# Side-chain swaps in a minibinder against limonene-1,2-epoxide hydrolase

The starting design is an 83-residue helical minibinder that rests on limonene-1,2-epoxide hydrolase mainly through its third helix.

Target: MWGRRDIIIISAAATLSACTAKTNHTKGKMQMTSRFDQFKSVIEAWKRKDVDAVIDAMSDDIVWHYAAAIAPAARGKKEARAFLDKFGAGIGEVSWRIFHYAETENRLFVEGVDEYVTTKGVKVAAPYAGVIEFSGDKISAWRDYVDRGVIDSMKAGNPYPDQVKELINRPAQ

Starting binder: MSAEEILEEFVERVERAIPDPDERPDIRREFDEALDALRRSPLADRLNDDDLEFLLLRELVRLDDEYPGIGEEFIEEFIKRAA

Here is the predicted structure of the unmutated complex.
């Protein structure tokens, strides 16, 4: 695939040491953990109810806006754990799906659905956008953007409106 | 039981467990101040019971930082009641 290499090199890598100076475009680089892979492993831990693993992925000074711009943040691992323990006590099954993402070196932007079934059998599947910031290999900030009215309506057992169904019925990663 | 009623019960239990007021956080005042600030927000109508319960949990976490074990017991009991 010689023409493919020329395109990549011309785009800056060809000028020596571009974004691939160290390792960025080797197959070994593509096997390294990306920010999406790091976040997805946290979501998989949450699906297993493995709170220890979720908290271990956080920095000591984590700031977690679980309802960004609405509710006060959880600050530090103790508050984050207390929130997860309380929230987890009311849910039975976690599905969480991610449709799209974009990342930089220390930030991840995701679009998906915050999805779970309560211990009383009520399904919640709220359209979700998130911003996750990293310090080294730890999550240092996490902002969850959801519509609280949509969540509250689903928890009350109301049918999903069409504009919600359209957003949540997309192929996941 | 409302988050305020749960708070009053836990305040009474904290006072029994740590009777010297100079050695315990004023959980009621801190909760009332945080709730008042949220209620003055133009977004106040968007707060729900989970937010109020989390505010109490934050105060219990602070208690556990000052008095390890006691705060943890209250956090565990609160989660059980909220479930």
């Amino acid at each position: 695939m010689w023409g493919r290499r020329d395109i990549i090199i011309i785009s800056a890598a060809a000028t020596l040491s571009a974004c691939t100076a160290k390792t960025n475009h080797t197959k070994g680089k593509m096997q390294m953990t990306s920010r999406f892979d790091q976040f997805k492993s946290v979501i998989e831990a949450w699906k297993r109810k493995d709170v220890d693993a979720v908290i271990d992925a956080m920095s000591d000074d984590i700031v977690w806006h679980y309802a960004a711009a609405i509710a006060p943040a959880a600050r530090g691992k103790k508050e984050a754990r207390a929130f997860l323990d309380k929230f987890g006590a009311g849910i039975g099954e976690v599905s969480w799906r991610i449709f799209h993402y974009a990342e930089t070196e220390n930030r991840l932007f995701v679009e998906g659905v915050d999805e779970y079934v309560t211990t009383k059998g009520v399904k919640v599947a709220a359209p979700y956008a998130g911003v996750i910031e990293f310090s080294g290999d730890k999550i240092s900030a996490w902002r969850d953007y959801v519509d609280r009215g949509v969540i509250d309506s689903m928890k009350a057992g109301n049918p999903y409106p069409d504009q919600v169904k359209e957003l949540i019925n997309r192929p996941a990663q | 039981m409302s988050a305020e009623e749960i708070l009053e019960e836990f305040v009474e239990r904290v006072e029994r467990a740590i009777p010297d007021p100079d050695e315990r956080p004023d959980i009621r005042r801190e909760f009332d101040e945080a709730l008042d600030a949220l209620r003055r927000s133009p977004l106040a109508d968007r707060l729900n019971d989970d937010d109020l319960e989390f505010l109490l949990l934050r105060e219990l976490v602070r208690l556990d930082d000052e008095y390890p074990g006691i705060g943890e017991e209250f956090i565990e009991e609160f989660i059980k009641r909220a479930a």

Midway along helix 3, binder Phe54 meets target Tyr66 and Phe83. On either side, acidic binder residues pair with target Lys78, Lys86, Arg148 and Lys155. Helix 2 and the following loop touch target Ile70 and Pro72, while helix 4 lies against target Asp85 and Lys86.

All structures and effects here are model predictions, untested by experiment. Each variant is built on the best design so far, the incumbent, and its swaps are kept only if it ranks better.

## Helix 3 and the preceding loop

The first swap, p.Phe54Met, replaces a ring that touches target Tyr66, Ala73, Ala74 and Phe83. The predicted effect is strongly negative. Methionine keeps only Tyr66 and Phe83, the pose shifts, and binder Asp51 loses its hydrogen bond to target Tyr66. In this pose, the flexible chain seems to give up packing without finding a substitute.

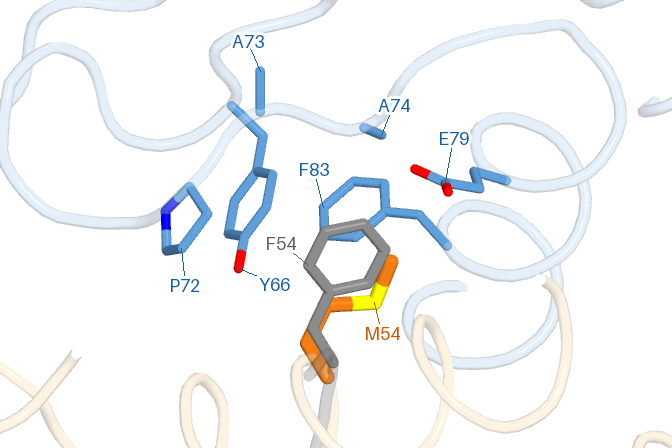
Binder p.Phe54Met near target Tyr66, Ala73, Ala74 and Phe83, with the old side chain gray, the new one orange and target residues blue. In every panel, a dashed line is a polar contact in that particular model; only those that persist from model to model count as bonds in the text.

In p.Asp50Phe/p.Arg58Met, the original aspartate pairs with target Lys86 and Lys155, and the arginine lies against target Glu79. The variant ranks worse. In a shifted pose, Phe50 meets target Tyr66, Phe83, Lys86 and Phe87, and Met58 touches target Ala74 and Glu79. The added packing may not repay the lost salt bridges.

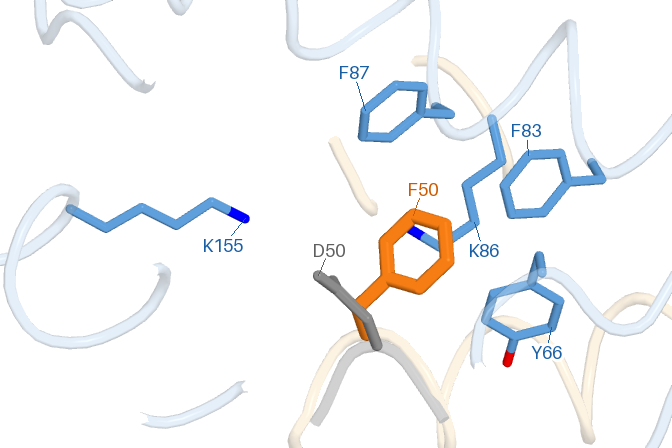
Binder p.Asp50Phe among target Tyr66, Phe83, Lys86, Phe87 and Lys155.

Neither residue changed in p.Arg40Asn/p.Pro42Arg has a stable target contact. A large predicted loss follows. The replacements make none either, so contacts explain little; removing proline might loosen the binder's loop.

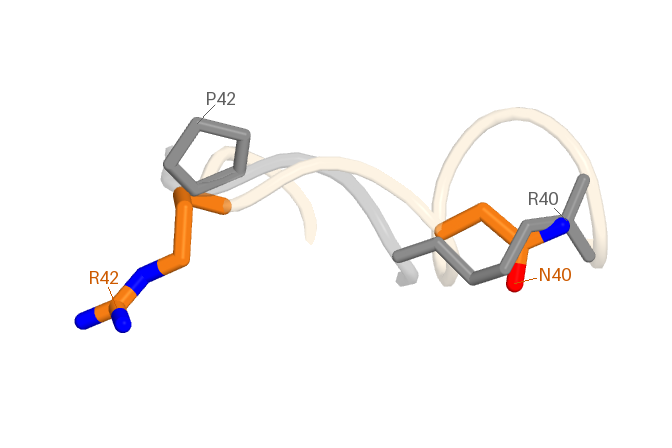
Binder swaps p.Arg40Asn/p.Pro42Arg, with no target residue close enough to draw.

Next, p.Asn48Lys/p.Asp64Ala replaces a hydrogen-bond partner of target Arg148 and a salt-bridge partner of target Lys78. By the model, this variant is far less likely to bind. It cannot be placed reliably on the target. Lysine near arginine could be repulsive, and alanine cannot pair with a charge, but the two effects are not separated.

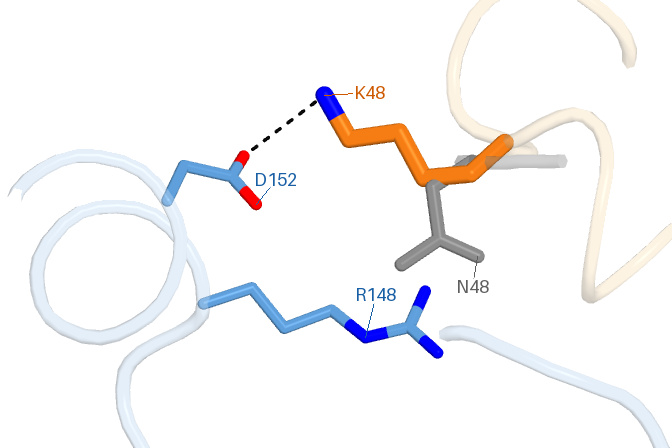
Binder p.Asn48Lys beside target Arg148 and Asp152.

The swap p.Val61His alters a compact residue seated against target Lys78 and Glu79. It is expected to hurt considerably. Histidine touches target Lys78 and Ala82, and binder Asp64 loses its salt bridge to that lysine, suggesting that the ring disturbs a close fit.

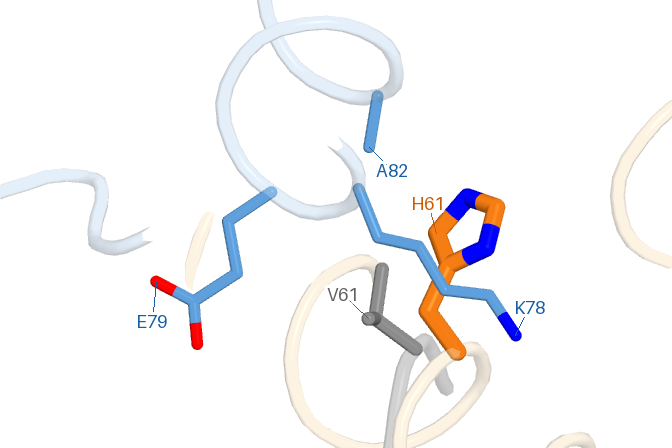
Binder p.Val61His with target Lys78, Glu79 and Ala82.

## The target's Ile70–Pro72 loop and neighbouring helix

The leucines exchanged in p.Leu38Glu/p.Leu47Phe touch target Pro72 and Ile70, respectively. The predicted effect is negative. Both new residues rest on Pro72, and binder position 47 leaves target Ile70. A charge beside this nonpolar loop, or the bulkier ring, may be responsible.

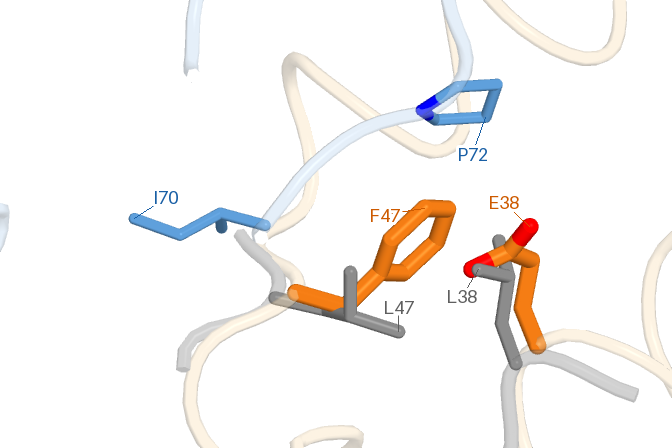
Binder p.Leu38Glu/p.Leu47Phe near target Ile70 and Pro72.

With p.Arg46Met/p.Phe54Leu, a residue touching target Ile70 changes together with the central ring on target Tyr66 and Phe83. The ranking is essentially unchanged, so the incumbent stays. Met46 retains Ile70, while in a shifted pose Leu54 touches target Tyr66, Phe83, Lys86 and Phe87. An aromatic ring appears dispensable here, perhaps when its replacement reaches the latter two residues.

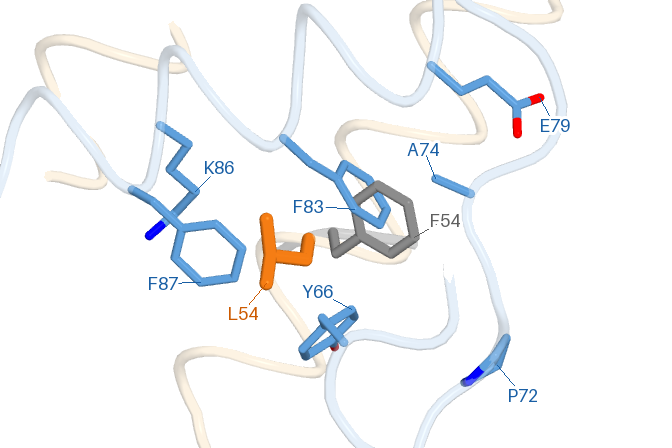
Binder p.Phe54Leu facing target Tyr66, Phe83, Lys86 and Phe87.

The variant p.Leu38Phe/p.Val61Tyr enlarges the leucine on target Pro72 and the valine on target Lys78 and Glu79. The result is a predicted loss. Phe38 keeps its contact, while Tyr61 touches target Lys78 and Ala82 and hydrogen-bonds to target Asp85. As with histidine, binder Asp64 loses its salt bridge, again suggesting that rings fit position 61 poorly.

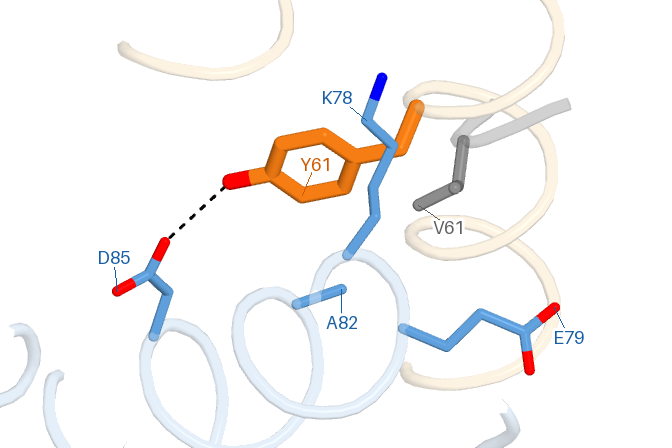
Binder p.Val61Tyr alongside target Lys78, Glu79, Ala82 and Asp85.

At the binder's C-terminal end, p.Ile79Met/p.Ala83Phe changes an isoleucine resting on target Asp85 and Lys86 and an alanine on target Ala89. It ranks far worse. Met79 only grazes target Ala82, and the new phenylalanine only brushes target Lys86 and Ala89. The larger side chains apparently seat poorly, and new contacts elsewhere with target Arg5 and Asp6 do not compensate.

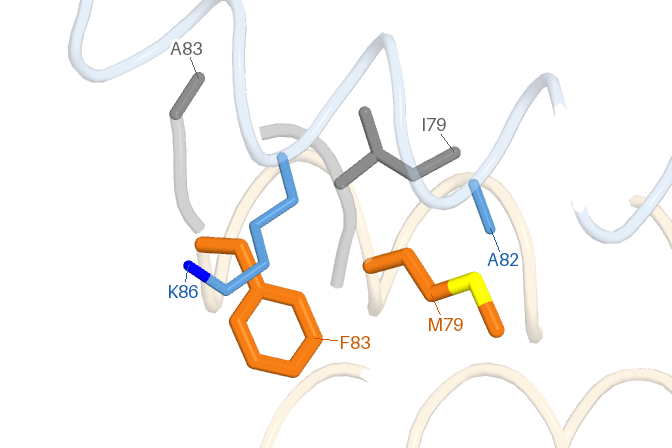
Binder p.Ile79Met/p.Ala83Phe near target Ala82 and Lys86, with the old binder superimposed on the new pose.

In p.Leu47Phe/p.Arg58Asn, the outgoing residues touch target Ile70 and Glu79, respectively. The predicted loss is large, and the model finds no dependable binding arrangement. Both positions have figured in earlier losses, but never alone, so neither swap can be singled out.

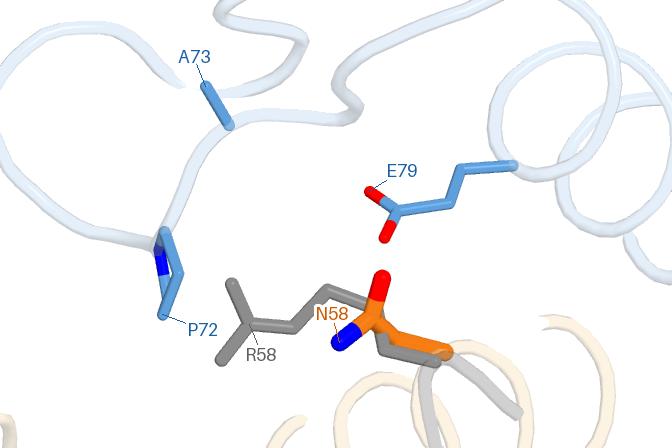
Binder p.Arg58Asn near target Pro72, Ala73 and Glu79, with the variant overlaid on the incumbent's pose.

The single swap p.Arg46Val shortens the loop residue lying against target Ile70. This is expected to hurt. Valine still touches Ile70, though binder Phe54 loses target Ala73. Since methionine appears tolerated in a paired swap, this loop may prefer a long, flexible side chain to a β-branched one.

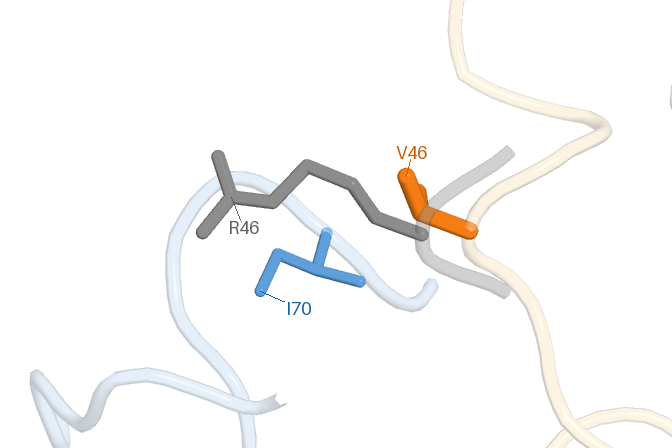
Binder p.Arg46Val next to target Ile70.

## Binder helices 3 and 4

The pair p.Asp51Glu/p.Phe78His changes an aspartate that hydrogen-bonds to target Tyr66, touches Ala71 and pairs with Arg148, plus a ring on target Lys86. The model rates binding as far less likely and gives no trustworthy placement. An extra methylene could misalign the polar network, or histidine could weaken the packing of helix 4.

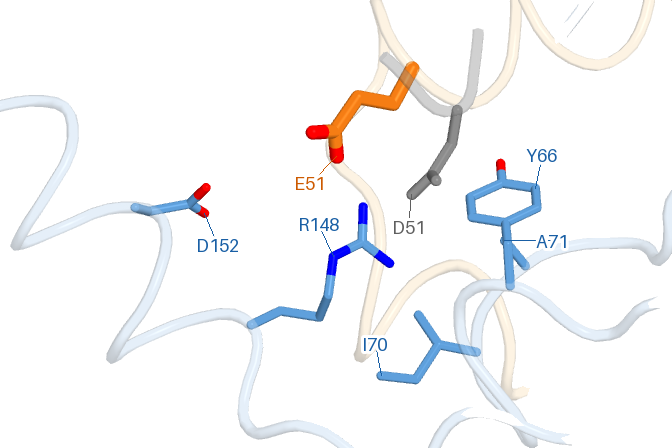
Binder p.Asp51Glu near target Tyr66, Ala71 and Arg148, with the variant overlaid on the incumbent's pose.

The swap p.Arg62Lys preserves the charge of a helix 3 residue that has no lasting target contact. Its predicted effect is positive, and the variant becomes the incumbent. Lysine makes no lasting contact either, so the interface contacts leave the gain unexplained.

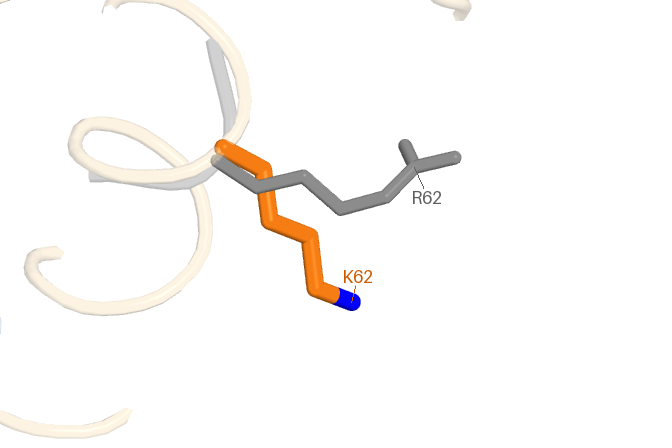
Binder p.Arg62Lys, with no target residue within drawing range.

On this background, p.Phe54Met/p.Ala82Thr replaces the ring on target Tyr66, Ala73, Ala74 and Phe83, and an alanine that grazes target Lys86. A predicted gain follows, and both swaps join the incumbent. Met54 now reaches target Lys86 and Phe87 as well as Tyr66 and Phe83, while the backbone of binder Thr82 hydrogen-bonds to Lys86. This fuller packing may explain the contrast with methionine alone. Its fit seems to depend on Lys62, Thr82 or both, and neither new swap can take sole credit.

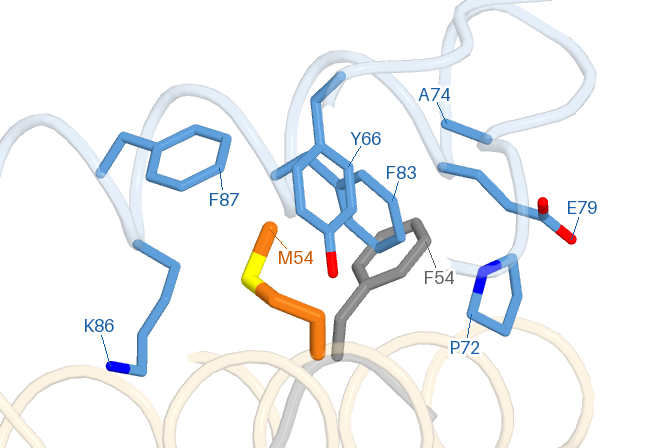
Binder p.Phe54Met amid target Tyr66, Phe83, Lys86 and Phe87.

The swap p.Val61Ser puts a small polar residue in place of the valine on target Lys78 and Glu79. The variant ranks much worse. Serine scarcely reaches Lys78, and binder Met54 and Arg58 lose their contacts with target Phe87 and Phe83, respectively. Together with the ring variants, this suggests that position 61 needs moderate nonpolar bulk.

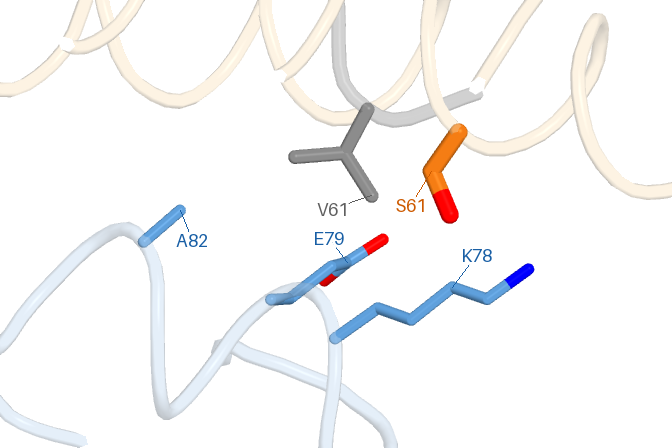
Binder p.Val61Ser beside target Lys78, Glu79 and Ala82.

## The interface as a whole

The best design carries p.Phe54Met/p.Arg62Lys/p.Ala82Thr. It ranks far better than the start, and its interface is predicted with confidence.

Final binder: MSAEEILEEFVERVERAIPDPDERPDIRREFDEALDALRRSPLADRLNDDDLEMLLLRELVKLDDEYPGIGEEFIEEFIKRTA

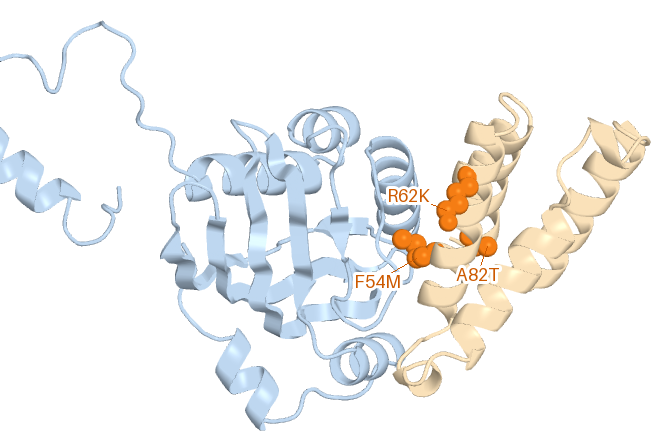
The final complex, with the target pale blue, the binder pale orange and the side chains changed from the start as orange spheres.

The predictions favor a nonpolar centre on helix 3, flanked by polar partners for the target's basic residues. Binder position 54 suits a hydrophobic side chain against target Tyr66 and Phe83, with methionine favored only alongside Lys62 and Thr82, where it also reaches target Lys86 and Phe87. Binder Leu57, Arg58 and a compact Val61 extend this packing, while Leu47, Ile79 and Ala83 cover its edges.

Among polar contacts, the favored design keeps binder Asn48 and Asp51 at target Arg148, and acids at binder positions 50, 53, 64 and 65 facing the target's lysines. The model disfavors rings or serine at binder position 61 and valine at 46. Paired swaps argue more tentatively against disturbing the polar anchors, placing phenylalanine at 47, replacing Arg58 or the Arg40 and Pro42 pair, and putting longer side chains at binder positions 79 and 83.